The target was a DUF1292 domain-containing protein from Bacillota. Its binding site lay along a set of beta strands and their neighbouring loops, and its partner was a 93-residue minibinder.

Target sequence: MENKVTDEEFRKRYYLTEFKLFDGEEHVTFNIVDINTEKKTIIVAVTNRGRISVIAYDLMTDSNGLYFEYGAMDERINVEDFEEGEE

Starting binder sequence: NEEERMMMIMAKLRSIIINFVKKNESIEIDWSAGDKTYLEQLVEKFDEAGDEEAKQQLADLKKEFGLSDAQLEFALRNVIYLLQKIDPAVANQ

Here is the predicted structure of the unmutated complex.
Amino acid sequence: MENKVTDEEFRKRYYLTEFKLFDGEEHVTFNIVDINTEKKTIIVAVTNRGRISVIAYDLMTDSNGLYFEYGAMDERINVEDFEEGEE
Amino acid sequence: NEEERMMMIMAKLRSIIINFVKKNESIEIDWSAGDKTYLEQLVEKFDEAGDEEAKQQLADLKKEFGLSDAQLEFALRNVIYLLQKIDPAVANQ
């Protein structure tokens, strides 16, 4: 019973929540589409420079929580920083 | 009713995209490009990946609801805008 609260609770909390990142030139917007903690995957819509990508990232964890890594610089994006967007 | 029908079409289309990404890691749509529709870009990515299941699911959806390419494009645009939390009315201008 190690995972019974994780997937359901995370879907209710995080589906379509949003995080914005300034990459040094432009803002990148992330929206969580699906989380599967059992399979260690997170599916994220990434909007950047007039493009949207839907990407499966490895879902990682450490003492600071769940995260994935974005871009060539492996920027850490924390799942707990995602919030419900306006409107 | 027509709104409920559109929501079902969008839900199925979203599932096709998510299942594709689970198998193939990503898909990218360039909404700023003027040359290709979102549907054309989607089909190109399915073809490039050789994902016969995704192609069949899309064909089945089109047949099930009797959709034209234009209707499917409209549904697809709304799915993409939903995933970005963009207001569909503004984005479809």

In the starting model, binder residues 25 to 32 ran alongside target G50 to A56, joined by backbone hydrogen bonds. The binder's first and fourth helices covered nearby hydrophobic side chains, including target L16, V33, I43 and I52. All structures and outcomes here were computed, and none was measured.

The first mutant carried I27->M in the binder's strand, and its predicted affinity was about unchanged. Isoleucine had rested against target V54 and shared a backbone hydrogen bond with it, whereas methionine hardly reached it. The contacts did not explain why this loss cost so little. The starting design was retained.

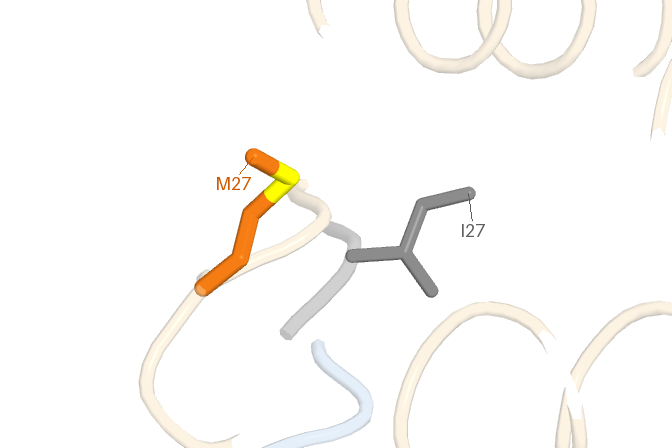
I27->M is shown with the old binder laid onto the new pose, old side chain gray and new orange, with no target residue (blue elsewhere) near enough to draw. Each close-up shows one of several predicted models, with close polar atoms joined by dashes; the text counts only contacts that most of the models share.

V21->I, in the first helix, fell far below the best design so far in the predictions and was dropped. Valine had nestled among target I43, V54, I55 and A56, but the mutant could not be placed reliably. Isoleucine is only one methylene group larger, which suggested a pocket with little spare room.

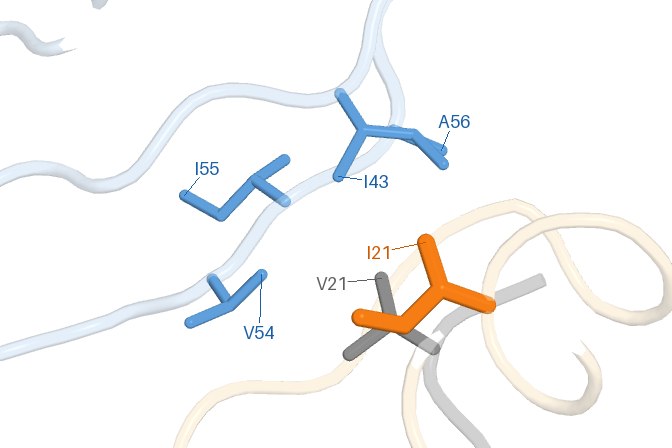
V21->I is shown among target I43, V54, I55 and A56.

Against the target, the strand mutant E28->K was predicted to perform far worse and was set aside. Glutamate had lain against target R51 and hydrogen-bonded to target S53. With lysine, no dependable binding arrangement emerged, plausibly because a positive side chain now faced the positive arginine.

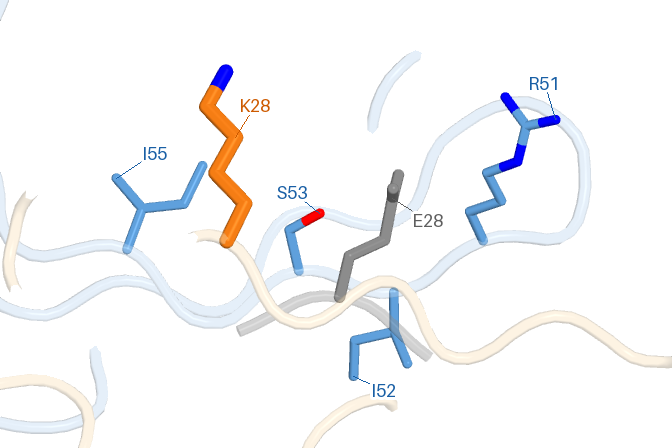
E28->K is laid onto the earlier pose beside target R51, I52, S53 and I55.

Carrying E25->G and L83->A, the binder was predicted to interact more weakly, and the pair was not kept. Loop residue E25 had made a backbone hydrogen bond to target A56, while L83 in the fourth helix had covered target V33. The mutant's placement was uncertain. Lost hydrophobic contact was one possible cause, but this comparison could not separate the mutations.

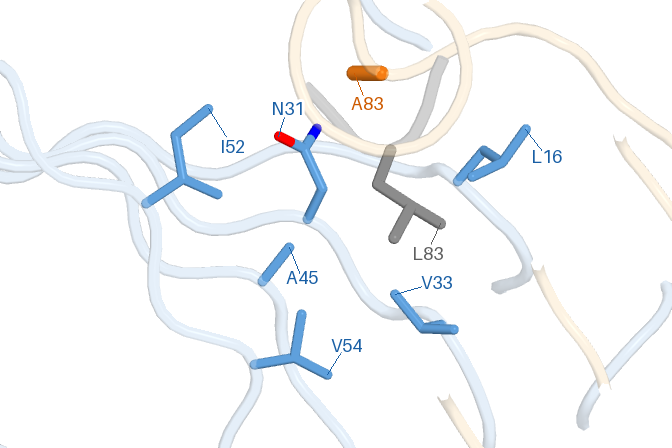
L83->A is shown near target L16, V33, A45 and I52.

Predicted affinity after V21->E and I29->V was greatly reduced, and both were discarded. No reliable complex was modelled. Glutamate would have put a longer, charged side chain in valine's hydrophobic pocket, where shedding its bound water is costly. The strand mutation might also have contributed, since I29 had paired its backbone with target I52.

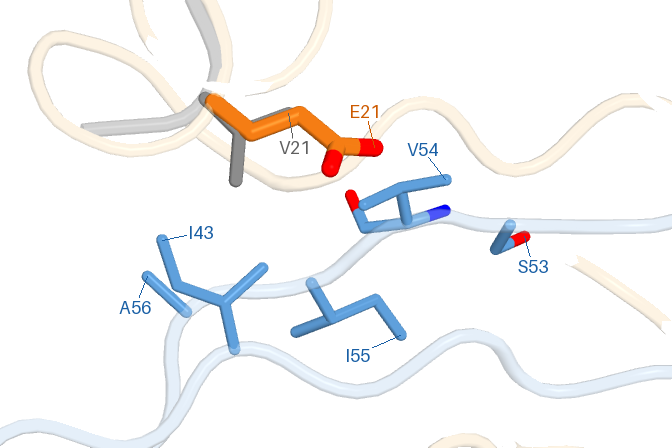
V21->E is laid onto the earlier pose among target I43, V54, I55 and A56.

Q84->V, in the fourth helix, roughly matched the best design so far in the predictions and did not replace it. Valine leaned on target I52 as glutamine had, so that contact apparently needed no amide group. Elsewhere, binder E28 lost its hydrogen bond to target S53 without an evident penalty.

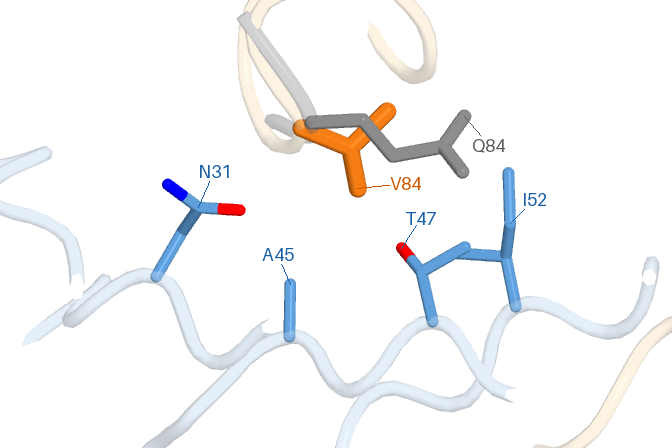
Q84->V is shown with target N31, A45, T47 and I52.

The V21->Y mutant was predicted to perform far worse against the target and was left behind. Valine's close packing gave way to an uncertain pose. As with isoleucine, the likely difficulty was size, with an aromatic ring crowding the space between target I43 and the V54 to A56 stretch.

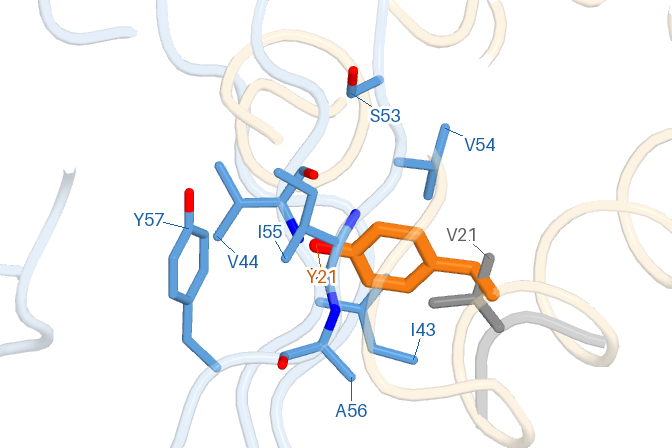
V21->Y is laid onto the earlier pose near target I43 and S53 to Y57.

With S32->D and L83->A, the binder's modelled interaction was far weaker, and neither was retained. Loop residue S32 had bonded to the backbone of target G50, and L83 had met target V33, but the mutant found no convincing placement. The drop exceeded that of the earlier pair containing L83->A, hinting that aspartate was unwelcome, although neither mutation was tested alone.

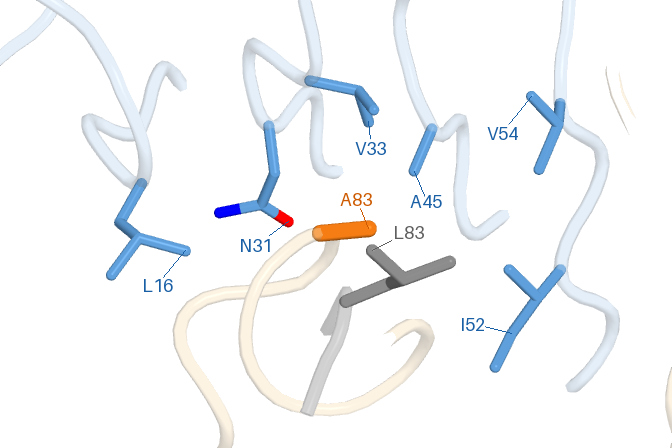
L83->A is shown with target L16, N31, V33, A45, I52 and V54.

After K22->Q and E25->G, predicted affinity improved, and this mutant became the best design so far. In the first helix, K22 had formed a salt bridge with target D34 and touched target I43. Glutamine instead lay against target K39 and hydrogen-bonded to target T41. G25 preserved the bond to target A56, which uses only backbone atoms, while binder E28 lost its bond to target S53. A neutral amide may have suited the nearby target lysine, or glycine may have eased the turn into the strand. The gain belonged to the pair.

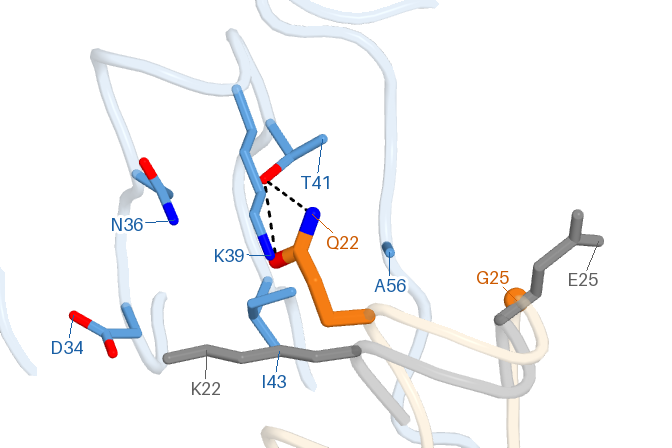
K22->Q and E25->G are shown with target D34, K39, T41, I43 and A56.

The pair R14->F and S26->T underperformed that new design in the predictions and was dropped. From the first helix, R14 had touched target Y15 and hydrogen-bonded both to it and to the backbone of target V33. Phenylalanine merely rested on V33. In the strand, T26 kept serine's contact with target I55 and added a bond to the backbone of target V54, and binder S32 gained contact with target G50. These additions apparently did not offset the losses.

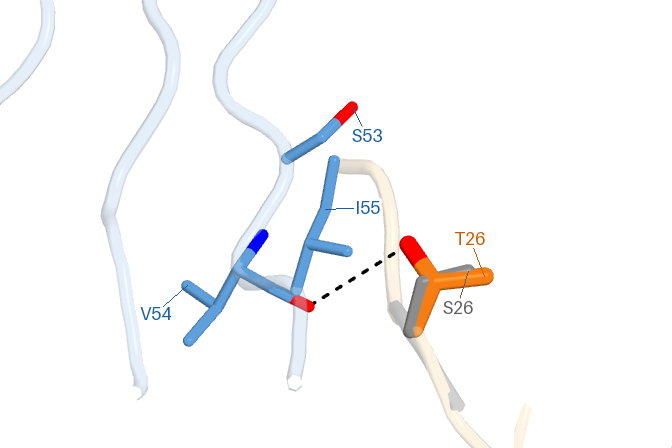
S26->T is shown beside target S53, V54 and I55.

Against the target, the mutant with I29->M and W31->L was predicted to perform better, and both mutations were carried forward. M29 maintained the strand's backbone bond to target I52. In the following loop, leucine kept tryptophan's backbone bond to target G50 and its packing against target G50 and I52, but gave up target T47 and R51. Binder K85 also lost its bond to the backbone of target L16. The smaller leucine may have fitted more comfortably, though the contacts alone did not explain the gain.

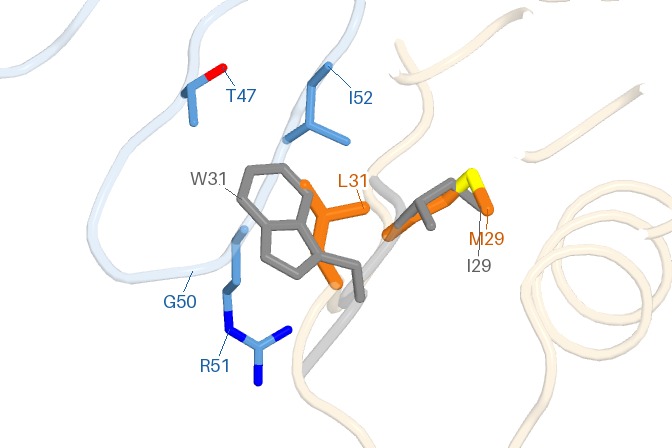
I29->M and W31->L are shown with target T47, G50, R51 and I52.

Carrying L31->K and L83->S, the binder was expected to bind far more weakly, so both leucines stayed. K31 only grazed target G50, without the former backbone bond or packing on target I52. S83 left target V33 and scarcely reached target N31 and A45. Replacing both leucines with polar residues probably left hydrophobic target surface poorly covered.

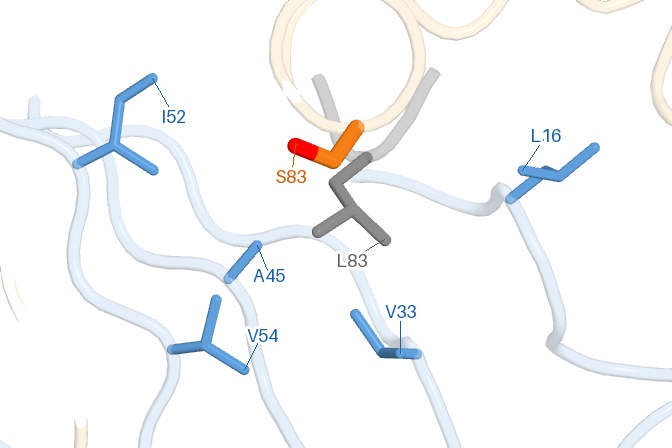
L83->S is shown near target L16, V33, A45, I52 and V54.

Computed affinity after I18->N and S26->L was reduced, and the pair was rejected. In the first helix, I18 had covered target V33 and D34, whereas asparagine shifted to target I43. L26 still met target I55. Binder R14 lost its packing on target Y15 and its bond to target V33, although binder K85 regained its bond to target L16. Poorer coverage around V33 was a plausible cause.

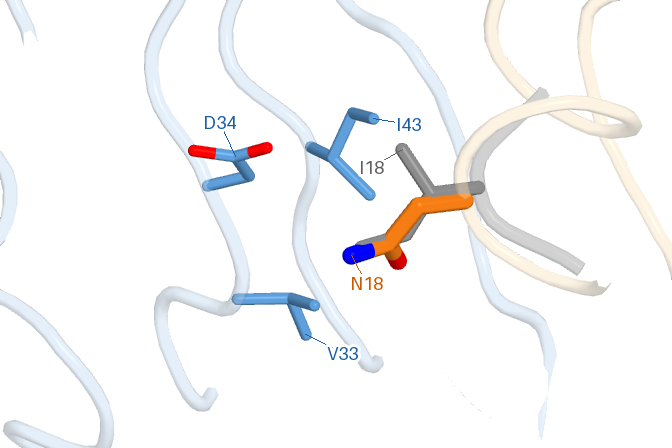
I18->N is shown with target V33, D34 and I43.

E28->T stood about level with the best design so far in the predictions and was not adopted. In this background, glutamate only brushed target R51, I52 and S53, while threonine hydrogen-bonded to S53. Read alongside the lysine mutant, this suggested that avoiding a positive charge here mattered more than supplying a negative one.

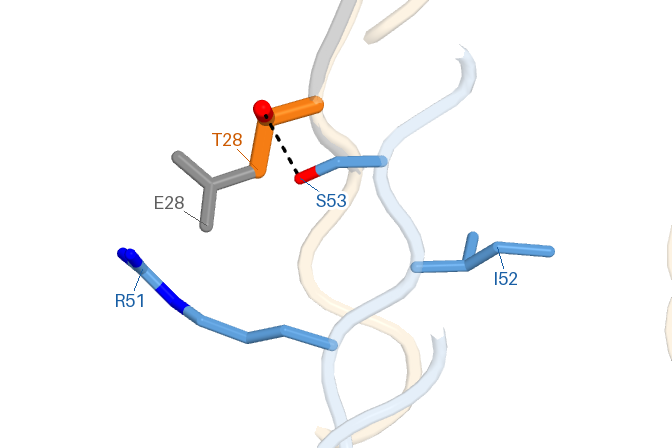
E28->T is shown beside target R51, I52 and S53.

The mutant combining M29->E and L83->M was predicted to perform worse and was not kept. E29 retained the backbone bond to target I52 and added packing there, M83 still contacted target V33, and binder Q84 gained a hydrogen bond to target T47. These contacts did not account for the decline, although a charge beside hydrophobic I52 might have been costly.

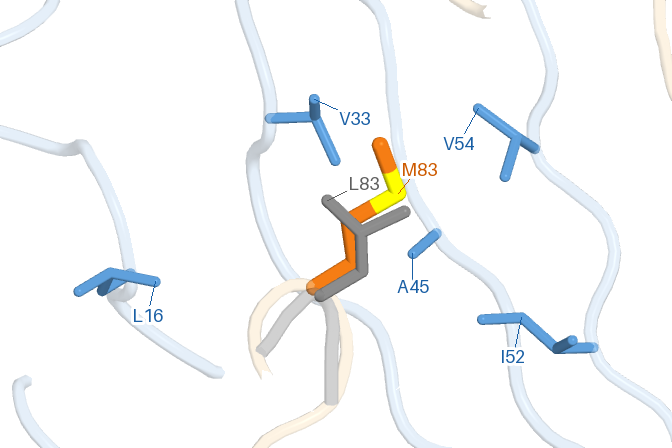
L83->M is shown among target L16, V33, A45, I52 and V54.

With R14->W, the binder's predicted interaction about matched that of the best design so far, and arginine stayed. Tryptophan lay against target Y15 and V33 without arginine's hydrogen bonds, and binder Q22 lost its bond to target T41. The broad ring may have compensated through packing, since it reached Y15 where the earlier phenylalanine had not.

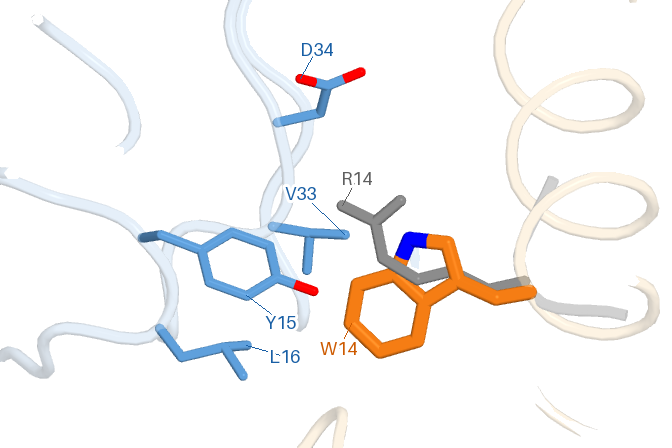
R14->W is shown with target Y15, L16, V33 and D34.

Predicted affinity after K85->G improved, making this mutant the best design so far. In the loop after the fourth helix, lysine had leaned on target L16, while glycine only skimmed target L16 and N31. Binder R14 lost its hydrogen bond to target Y15, and binder I80 and Q84 stopped packing against target I52. Such losses could not explain a gain. Glycine tolerates unusual backbone angles and may have relieved strain in the loop.

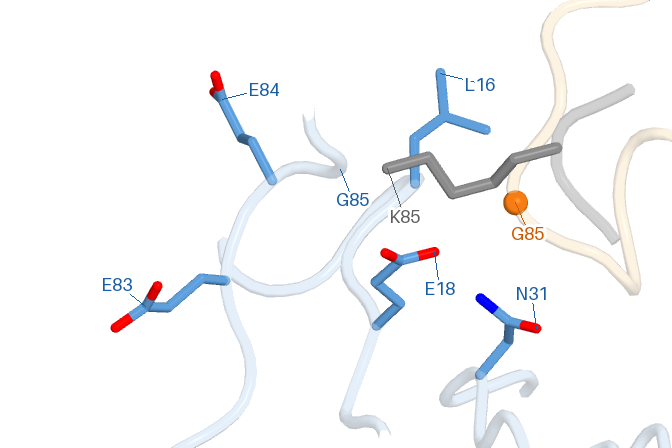
The binder's K85->G is shown near target L16, E18 and N31.

Together, V21->W and G25->L fell far short of that design in the predictions and were discarded. V21 had filled the pocket beside target I43, and G25 had bonded to target A56, but the mutant had no trustworthy pose. Tryptophan fitted the pattern of larger residues faring badly at position 21, though leucine might also have restricted the loop.

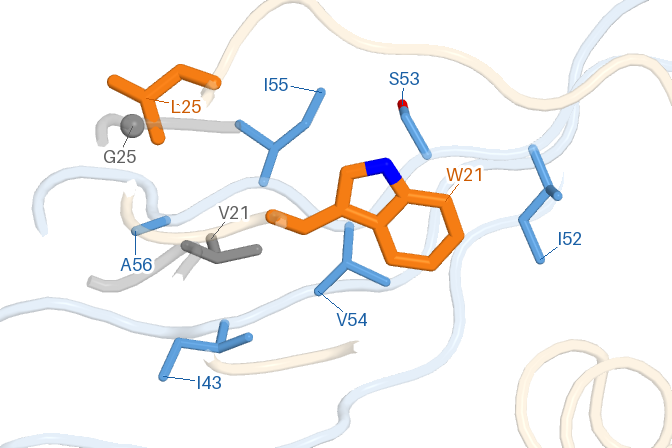
V21->W and G25->L are shown with target I43 and I52 to A56.

Against the target, the fourth-helix mutant L82->F was predicted to perform worse, so leucine remained. Leucine had made only glancing contact with target Y15 and L16, and phenylalanine just brushed L16. The larger ring added no useful packing, but this small change in contacts left the decline unexplained.

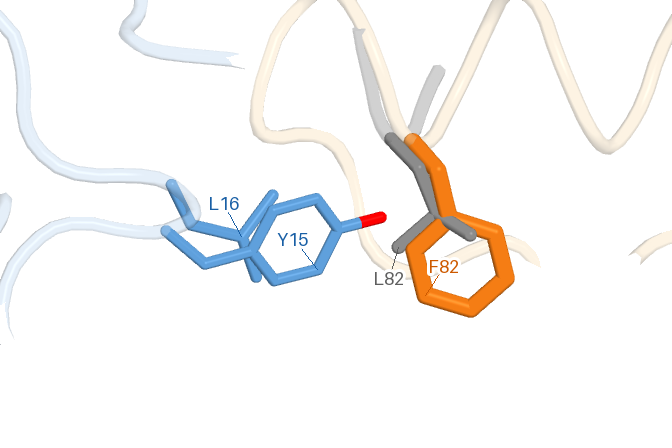
L82->F is shown beside target Y15 and L16.

The best design overall combined K22->Q, E25->G, I29->M, W31->L and K85->G. It ranked far above the starting design in the predictions, and its interface was modelled with confidence.

Final binder sequence: NEEERMMMIMAKLRSIIINFVQKNGSIEMDLSAGDKTYLEQLVEKFDEAGDEEAKQQLADLKKEFGLSDAQLEFALRNVIYLLQGIDPAVANQ

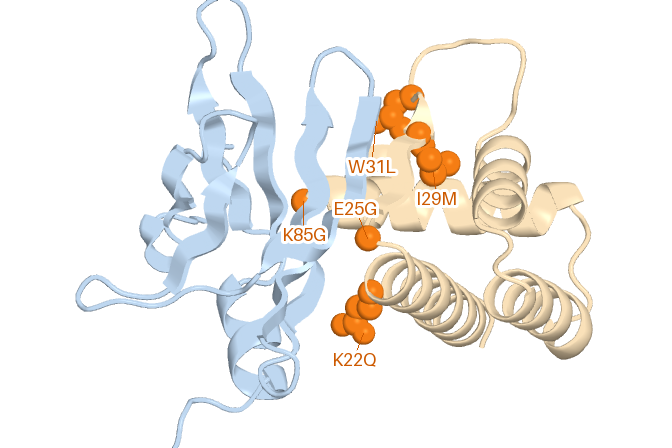
The final complex is shown with the target pale blue, the binder pale orange and the side chains that differ from the start as orange spheres.

For this target, the predictions favored a paired strand flanked by hydrophobic packing. Binder G25, I27, M29 and L31 made backbone hydrogen bonds to target A56, V54, I52 and G50, respectively. Binder I18 and L83 covered target V33, binder R14 bonded to that residue's backbone, and binder E28 and D30 formed salt bridges with target R51.

The clearest side-chain preference was for compact valine at binder position 21. The predictions also favored glycine at 85 and, as pairs, glutamine at 22 with glycine at 25, and methionine at 29 with leucine at 31. They tolerated tryptophan at 14, methionine at 27, threonine at 28 and valine at 84. They argued against larger residues at 21, lysine at 28 and phenylalanine at 82. Less certainly, because the evidence came from double mutants, they also disfavored polar or charged replacements for the hydrophobic residues at 18, 29, 31 and 83.